Designing a nanobody against the single-stranded DNA-binding protein of Bacillus phage PZA

This site on the single-stranded DNA-binding protein of Bacillus phage PZA poses a mixed chemical problem. A helical stretch exposes hydrophobic side chains beside polar ones, next to a glycine-rich loop and strands bearing both charges. A binder must cover the oily surface while replacing the hydrogen bonds that polar groups lose when water is displaced.

Target sequence: MENTNIVKATFDTETLEGQIKIFNAQTGGGQSFKNLPDGTIIEATAIAQYKQVSDTYGDAKEETVTTIFAADGSLYSAISKTVAEAASDLIDLVTRHKLETFKVKVVQGTSSKGNVFFSLQLSL

Starting nanobody: QWQLVESGGGLVQAGGSLRLSCTASGFTVSLYIMGWYRQTAGNEREWVAFINNFGYTIYADSVKGRFTISRDNAKNTVYLQMNSLKPEDTAVYYCAARVRPPGQPFDFTIYWGQGTPVTVSS

The predicted pose of the binder on its target:
């Protein structure tokens, strides 16, 4: 990795196909899955977490992006710690069981202090 | 304070080759998606090739197999090797950096170089 890291992915990011998937996640016209209703099911073929830089011209910051690759070709991404933690667990489970397709449920939760947060679950 | 300086453009016969260079100052090219666009008179700029922060590359269909984008991090420079040039490759070529605002996975602005003209004669 020349300057930032792929954190985890359900696919080999060093093949041509995997490299294209990551590039499309960074540049594609996807959407935030935080805009999806609570309980939305995404039929997915892959998940990736990768680091990239944001900048306001002299204030570069590293961010972790989570991207879900849907079977219909849609991309859903978010930059949040809660999503990243959930996605890390999902990637491990998908990889361990070698799932080629899987359902991801978008979940809105409420903390013990009443704050709304977003997370992801595998759906069976 | 950010600057992109292109060089290496010129006149070349069809079937020939050119190598464009883009040297950056004020930022580190390897942290960003860097790329090349081209523009013919009266038309919008169109993307040609990109290299991302992981070193992964993508190409427009019209240049696949003929053009190669690469990066030299020690020189903070991005290159476009253009082989098997055709008259339809005639354009002004622009180096570009994609700058993503914090917290936005899909938004970006483009920081442009000044452009370097390439003419491919038949």
């Amino acid at each position: 990795m020349e300057n930032t890291n792929i954190v985890k992915a359900t696919f080999d990011t060093e093949t041509l196909e995997g490299q294209i998937k990551i590039f499309n996640a960074q540049t594609g016209g996807g959407q935030s899955f935080k805009n999806l209703p609570d309980g939305t099911i995404i039929e997915a073929t892959a998940i990736a977490q990768y680091k990239q830089v944001s900048d306001t011209y002299g204030d570069a910051k590293e961010e972790t992006v989570t991207t879900i690759f849907a079977a219909d070709g849609s991309l859903y991404s978010a930059i949040s710690k809660t999503v990243a933690e959930a996605a890390s667990d999902l990637i491990d489970l998908v990889t361990r069981h070698k799932l080629e397709t899987f359902k991801v449920k978008v979940v809105q939760g409420t903390s013990s202090k009443g704050n709304v947060f977003f997370s992801l679950q595998l759906s069976l | 304070q950010w600057q992109l300086v292109e060089s290496g453009g010129g006149l070349v016969q069809a079937g020939g080759s050119l190598r464009l260079s883009c040297t950056a100052s004020g930022f580190t090219v390897s942290l960003y998606i860097m790329g090349w666009y081209r523009q013919t008179a009266g038309n919008e700029r169109e993307w040609v090739a990109f290299i991302n922060n992981f070193g992964y590359t993508i190409y427009a269909d019209s240049v696949k197999g003929r053009f190669t984008i690469s990066r030299d991090n020690a020189k903070n420079t991005v290159y476009l090797q253009m082989n098997s040039l055709k008259p339809e490759d005639t354009a002004v070529y622009y180096c570009a950096a994609r700058v993503r605002p914090p917290g936005q996975p899909f938004d970006f602005t483009i920081y442009w170089g000044q452009g370097t003209p390439v003419t491919v004669s038949s």

Numbering runs sequentially along each chain and follows no antibody scheme. All structures and outcomes here are computed, and none has been checked by experiment. Each candidate changes the binder and is compared with the reference, the best design up to that point.

1. What does F54L do in CDR2, where the phenylalanine lies against target N5, I6, I22 and Y50? Prediction: The change is neutral, and the reference stays. Leucine keeps target N5 and I6, loses I22 and Y50, and reaches N3, with a backbone hydrogen bond. The new contacts may offset the lost ones.

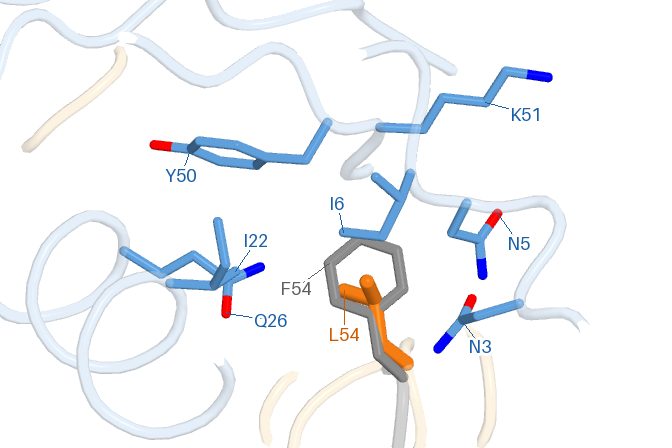
F54L is shown with the old side chain in gray, the new one in orange, and target residues including N3, N5, I6, I22 and Y50 in blue. In every panel, a dashed line is a polar contact in that particular model; only those that persist from model to model count as bonds in the text.

2. In CDR3, binder F106 rests on target G28, G30, Q31 and S77. How does F106V fare? Prediction: It comes out level and is not adopted. Valine retains only target Q31, while binder R98 gains contact with target T27. The ring's broad coverage appears dispensable.

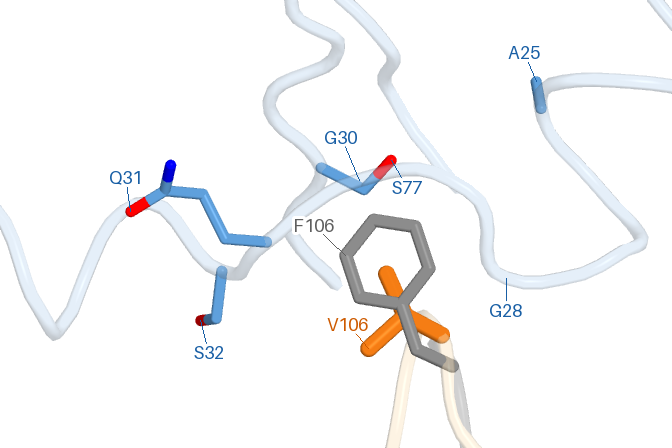
F106V is shown beside target G28, G30, Q31 and S77.

3. What follows from combining S30Q, F54N and V99L? Binder S30 in CDR1 has no steady partner, F54 touches target N5, I6, I22 and Y50, and binder V99 in CDR3 meets target D55 and Y57. Prediction: The candidate comes out far behind and is dropped. It has no reliable modelled placement, so contacts cannot explain the result. A polar residue at 54 could be costly, but none of the changes is isolated.

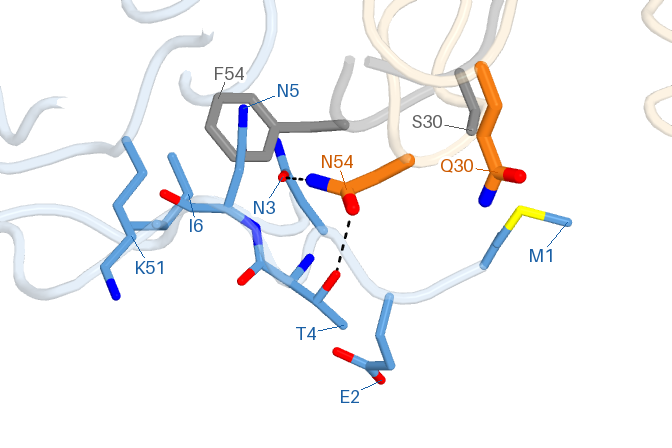
F54N and S30Q are shown near target M1 through I6 and K51.

4. How do S30T, G55K and P102S fare together? Binder S30 lacks a lasting contact, G55 in CDR2 grazes target E2, and binder P102 in CDR3 lies against target S54 and T56. Prediction: The set is strongly deleterious, and the reference stands. The complex is too uncertain to interpret. Replacing glycine can strain a turn, but the loss cannot be assigned to one change.

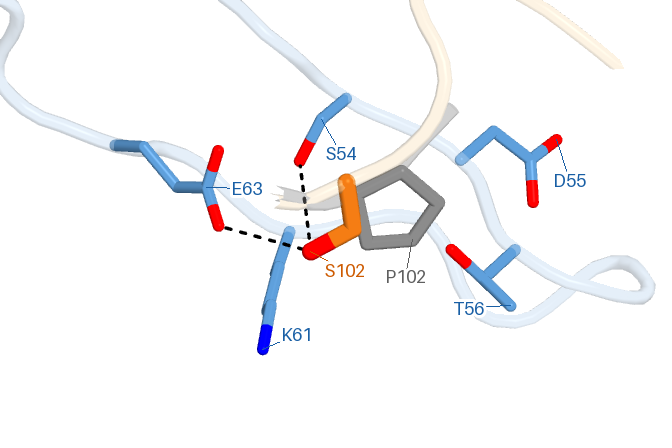
P102S is shown with target S54, D55, T56, K61 and E63.

5. What happens with Y56W, P101K and F106V? Binder Y56 in CDR2 hydrogen-bonds to target E14 and the T13 backbone and touches Q19, I22 and F23. In CDR3, P101 brushes target S54 and D55, and binder F106 covers target G28, G30, Q31 and S77. Prediction: This candidate comes out ahead and becomes the reference. Tryptophan gives up the hydrogen bonds but spreads over target V7, T13, Q19, I22 and F23. The lysine only skims target S54, and the valine touches Q31. The larger ring is a plausible source of the gain, since F106V alone is neutral, but the credit cannot be separated.

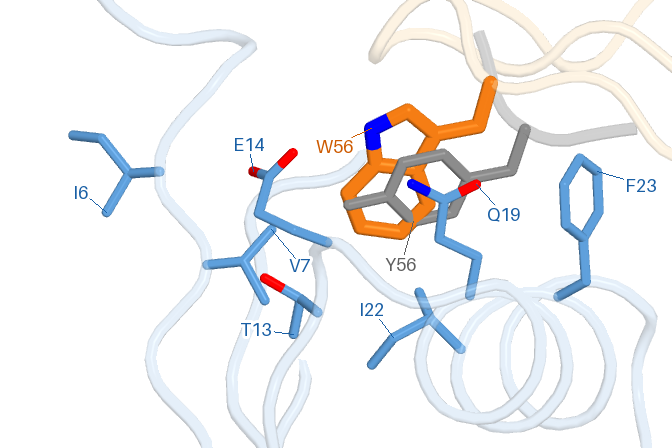
Y56W is shown among target V7, T13, E14, Q19, I22 and F23.

6. Binder W56 now spans target V7, T13, Q19, I22 and F23. What does W56S do? Prediction: It is strongly deleterious, so tryptophan stays. Serine reaches only target Q19, and new CDR1 contacts with target N3 do not compensate. This largely hydrophobic patch seems to need a large side chain to cover it.

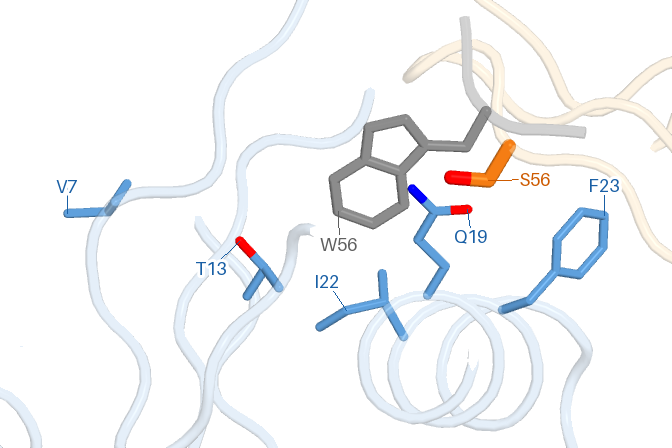
W56S is shown with target V7, T13, Q19, I22 and F23.

7. What is the effect of I33S in CDR1, where isoleucine sits against target Q26? Prediction: The candidate falls far behind and is discarded. No dependable binding arrangement emerges to show why. Nonpolar bulk here may fill space against the target helix, support the binder's own loops, or both.

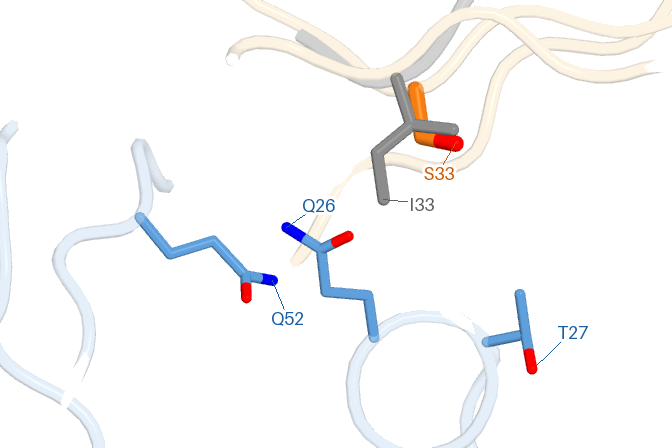
I33S is shown near target Q26, T27 and Q52.

8. Binder I58 in CDR2 touches target F23. How does I58L compare? Prediction: The change is beneficial and is carried forward. Leucine keeps target F23 and adds I20. Because it branches farther from the backbone, it probably fits this hydrophobic helix face better without extra volume.

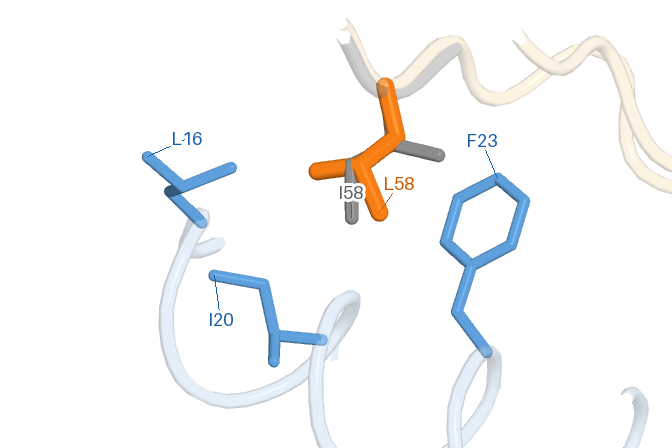
I58L is shown beside target L16, I20 and F23.

9. What does I110D do at a CDR3 position with no steady target contact? Prediction: It comes out behind, and isoleucine is retained. Aspartate finds no partner either, so direct contacts offer no explanation. Elsewhere, CDR1 gains contacts with target E2 and T27, while binder R100 loses some with target Q52 and S54. The charge may disturb how CDR3 is held.

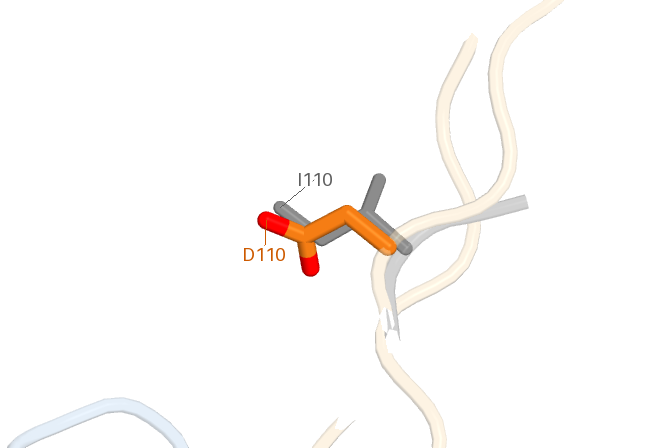
I110D is shown with no target residue near enough to draw.

10. Binder V106 touches target Q31. What comes of V106N? Prediction: The result is neutral, and valine remains. Asparagine keeps target Q31 and hydrogen-bonds to the backbone of G29 and S32. These bonds may only repay the cost of taking the amide out of water, and the position seems tolerant of quite different side chains.

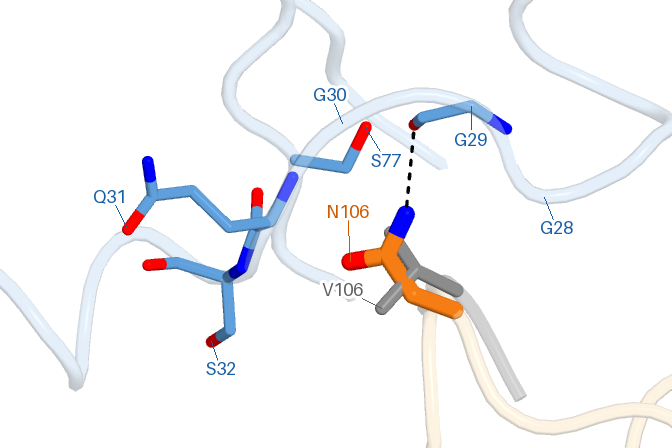
V106N is shown along target G28 through S32, with S77.

11. How does I33L fare, with the isoleucine still resting on target Q26? Prediction: It comes out slightly ahead and joins the reference. Leucine contacts target F23 as well as Q26. Unlike serine, it preserves nonpolar bulk, and its shape may suit the helix a little better.

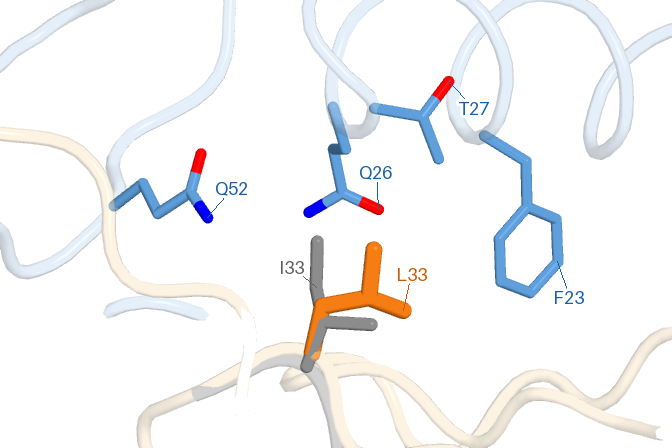
I33L is shown with target F23, Q26, T27 and Q52.

12. What do R100V, G103E and F108Q do together in CDR3? The arginine touches target S54 and V65, forms a salt bridge with E63 and pairs backbone to backbone with D55. The glycine's backbone bonds to target E63, and the phenylalanine lies on T27 and G28. Prediction: The combination is slightly deleterious and is not kept. Valine holds target S54 and the D55 bond but loses V65 and the salt bridge. Glutamate keeps its backbone bond and pairs with target K61, yet brings negative charge near E63. Glutamine bonds to the target Q26 backbone. Any of these trades could account for the small loss.

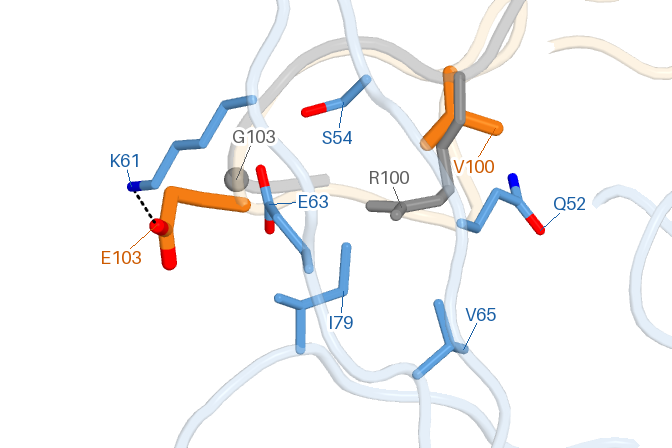
R100V and G103E are shown with target S54, K61, E63 and V65.

13. What about G103D alone, where the glycine backbone bonds to target E63? Prediction: It makes no appreciable difference, so glycine stays. Aspartate preserves that bond and adds a salt bridge to target K61, but sits close to E63. Attraction and repulsion plausibly cancel.

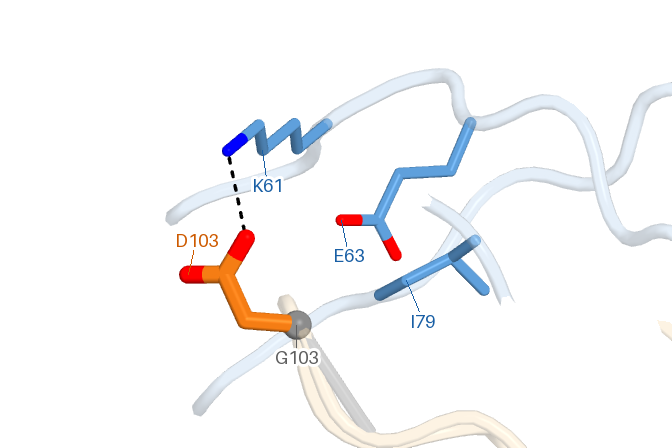
G103D is shown near target K61, E63 and I79.

14. Binder R100 engages target S54, V65, E63 and the D55 backbone. How does R100Y compare? Prediction: The candidate comes out level, leaving the reference unchanged. Tyrosine loses the salt bridge but lies against target Q26, Q52 and S54, bonds to the Q26 backbone and keeps the D55 pairing. Other contacts can apparently stand in for the charge pair.

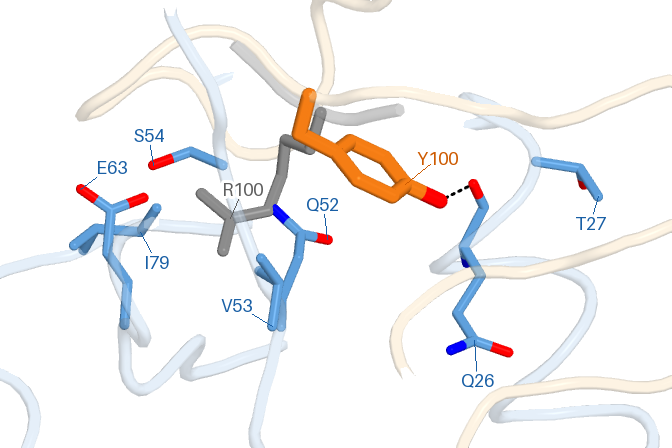
R100Y is shown among target Q26, Q52, S54 and E63.

15. What does P102S do by itself, where proline rests against target S54, D55 and T56? Prediction: It is slightly beneficial and is adopted. Serine's backbone bonds to target T56, and its side chain to the backbone of T56 and D59. Proline has neither a backbone NH nor a hydroxyl, so serine probably suits this polar strand better. The large loss in candidate 4 therefore more likely involves its other changes or its different background.

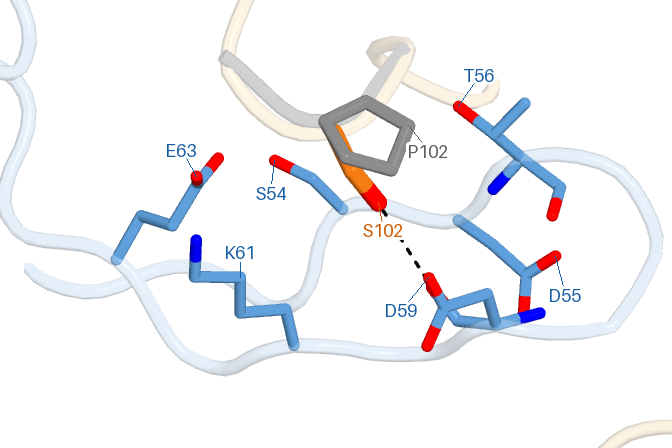
P102S is shown beside target S54, D55, T56 and D59.

The best design overall carries I33L, Y56W, I58L, P101K, P102S and F106V. It comes out far ahead of the starting nanobody in the prediction, and its interface is modelled with confidence.

Final nanobody: QWQLVESGGGLVQAGGSLRLSCTASGFTVSLYLMGWYRQTAGNEREWVAFINNFGWTLYADSVKGRFTISRDNAKNTVYLQMNSLKPEDTAVYYCAARVRKSGQPVDFTIYWGQGTPVTVSS

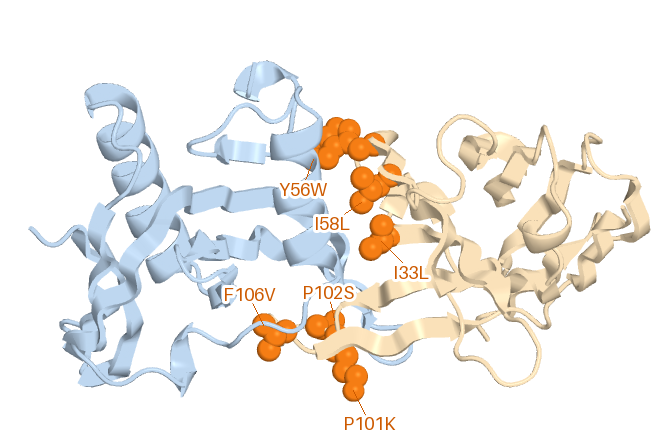
The whole final complex is shown with the target in pale blue, the binder in pale orange, and side chains that differ from the start as orange spheres.

The predictions favor a binder that covers the helix around target F23 with well-fitted hydrophobic side chains: a large aromatic such as tryptophan at binder position 56, leucine at 58 and, by a small margin, leucine at 33. Binder F50 joins this cluster, and binder N52 and N53 hydrogen-bond to target Q26, though no candidate varies these positions.

Along the target strand from D55 to D59, the predictions favor backbone hydrogen bonding. Binder position 100 supplies it about equally well with arginine or tyrosine, and serine at 102 adds a little. Binder position 54 accepts phenylalanine or leucine, and 106 accepts phenylalanine, valine or asparagine.

The changes to avoid, as modelled, are serine at binder position 33 or 56 and aspartate at 110, even though that position has no steady target contact. The combinations containing F54N or G55K also call for caution. Extra hydrogen bonds at binder position 106 bring no predicted gain, nor does a salt bridge at 103 that places an acid beside target E63.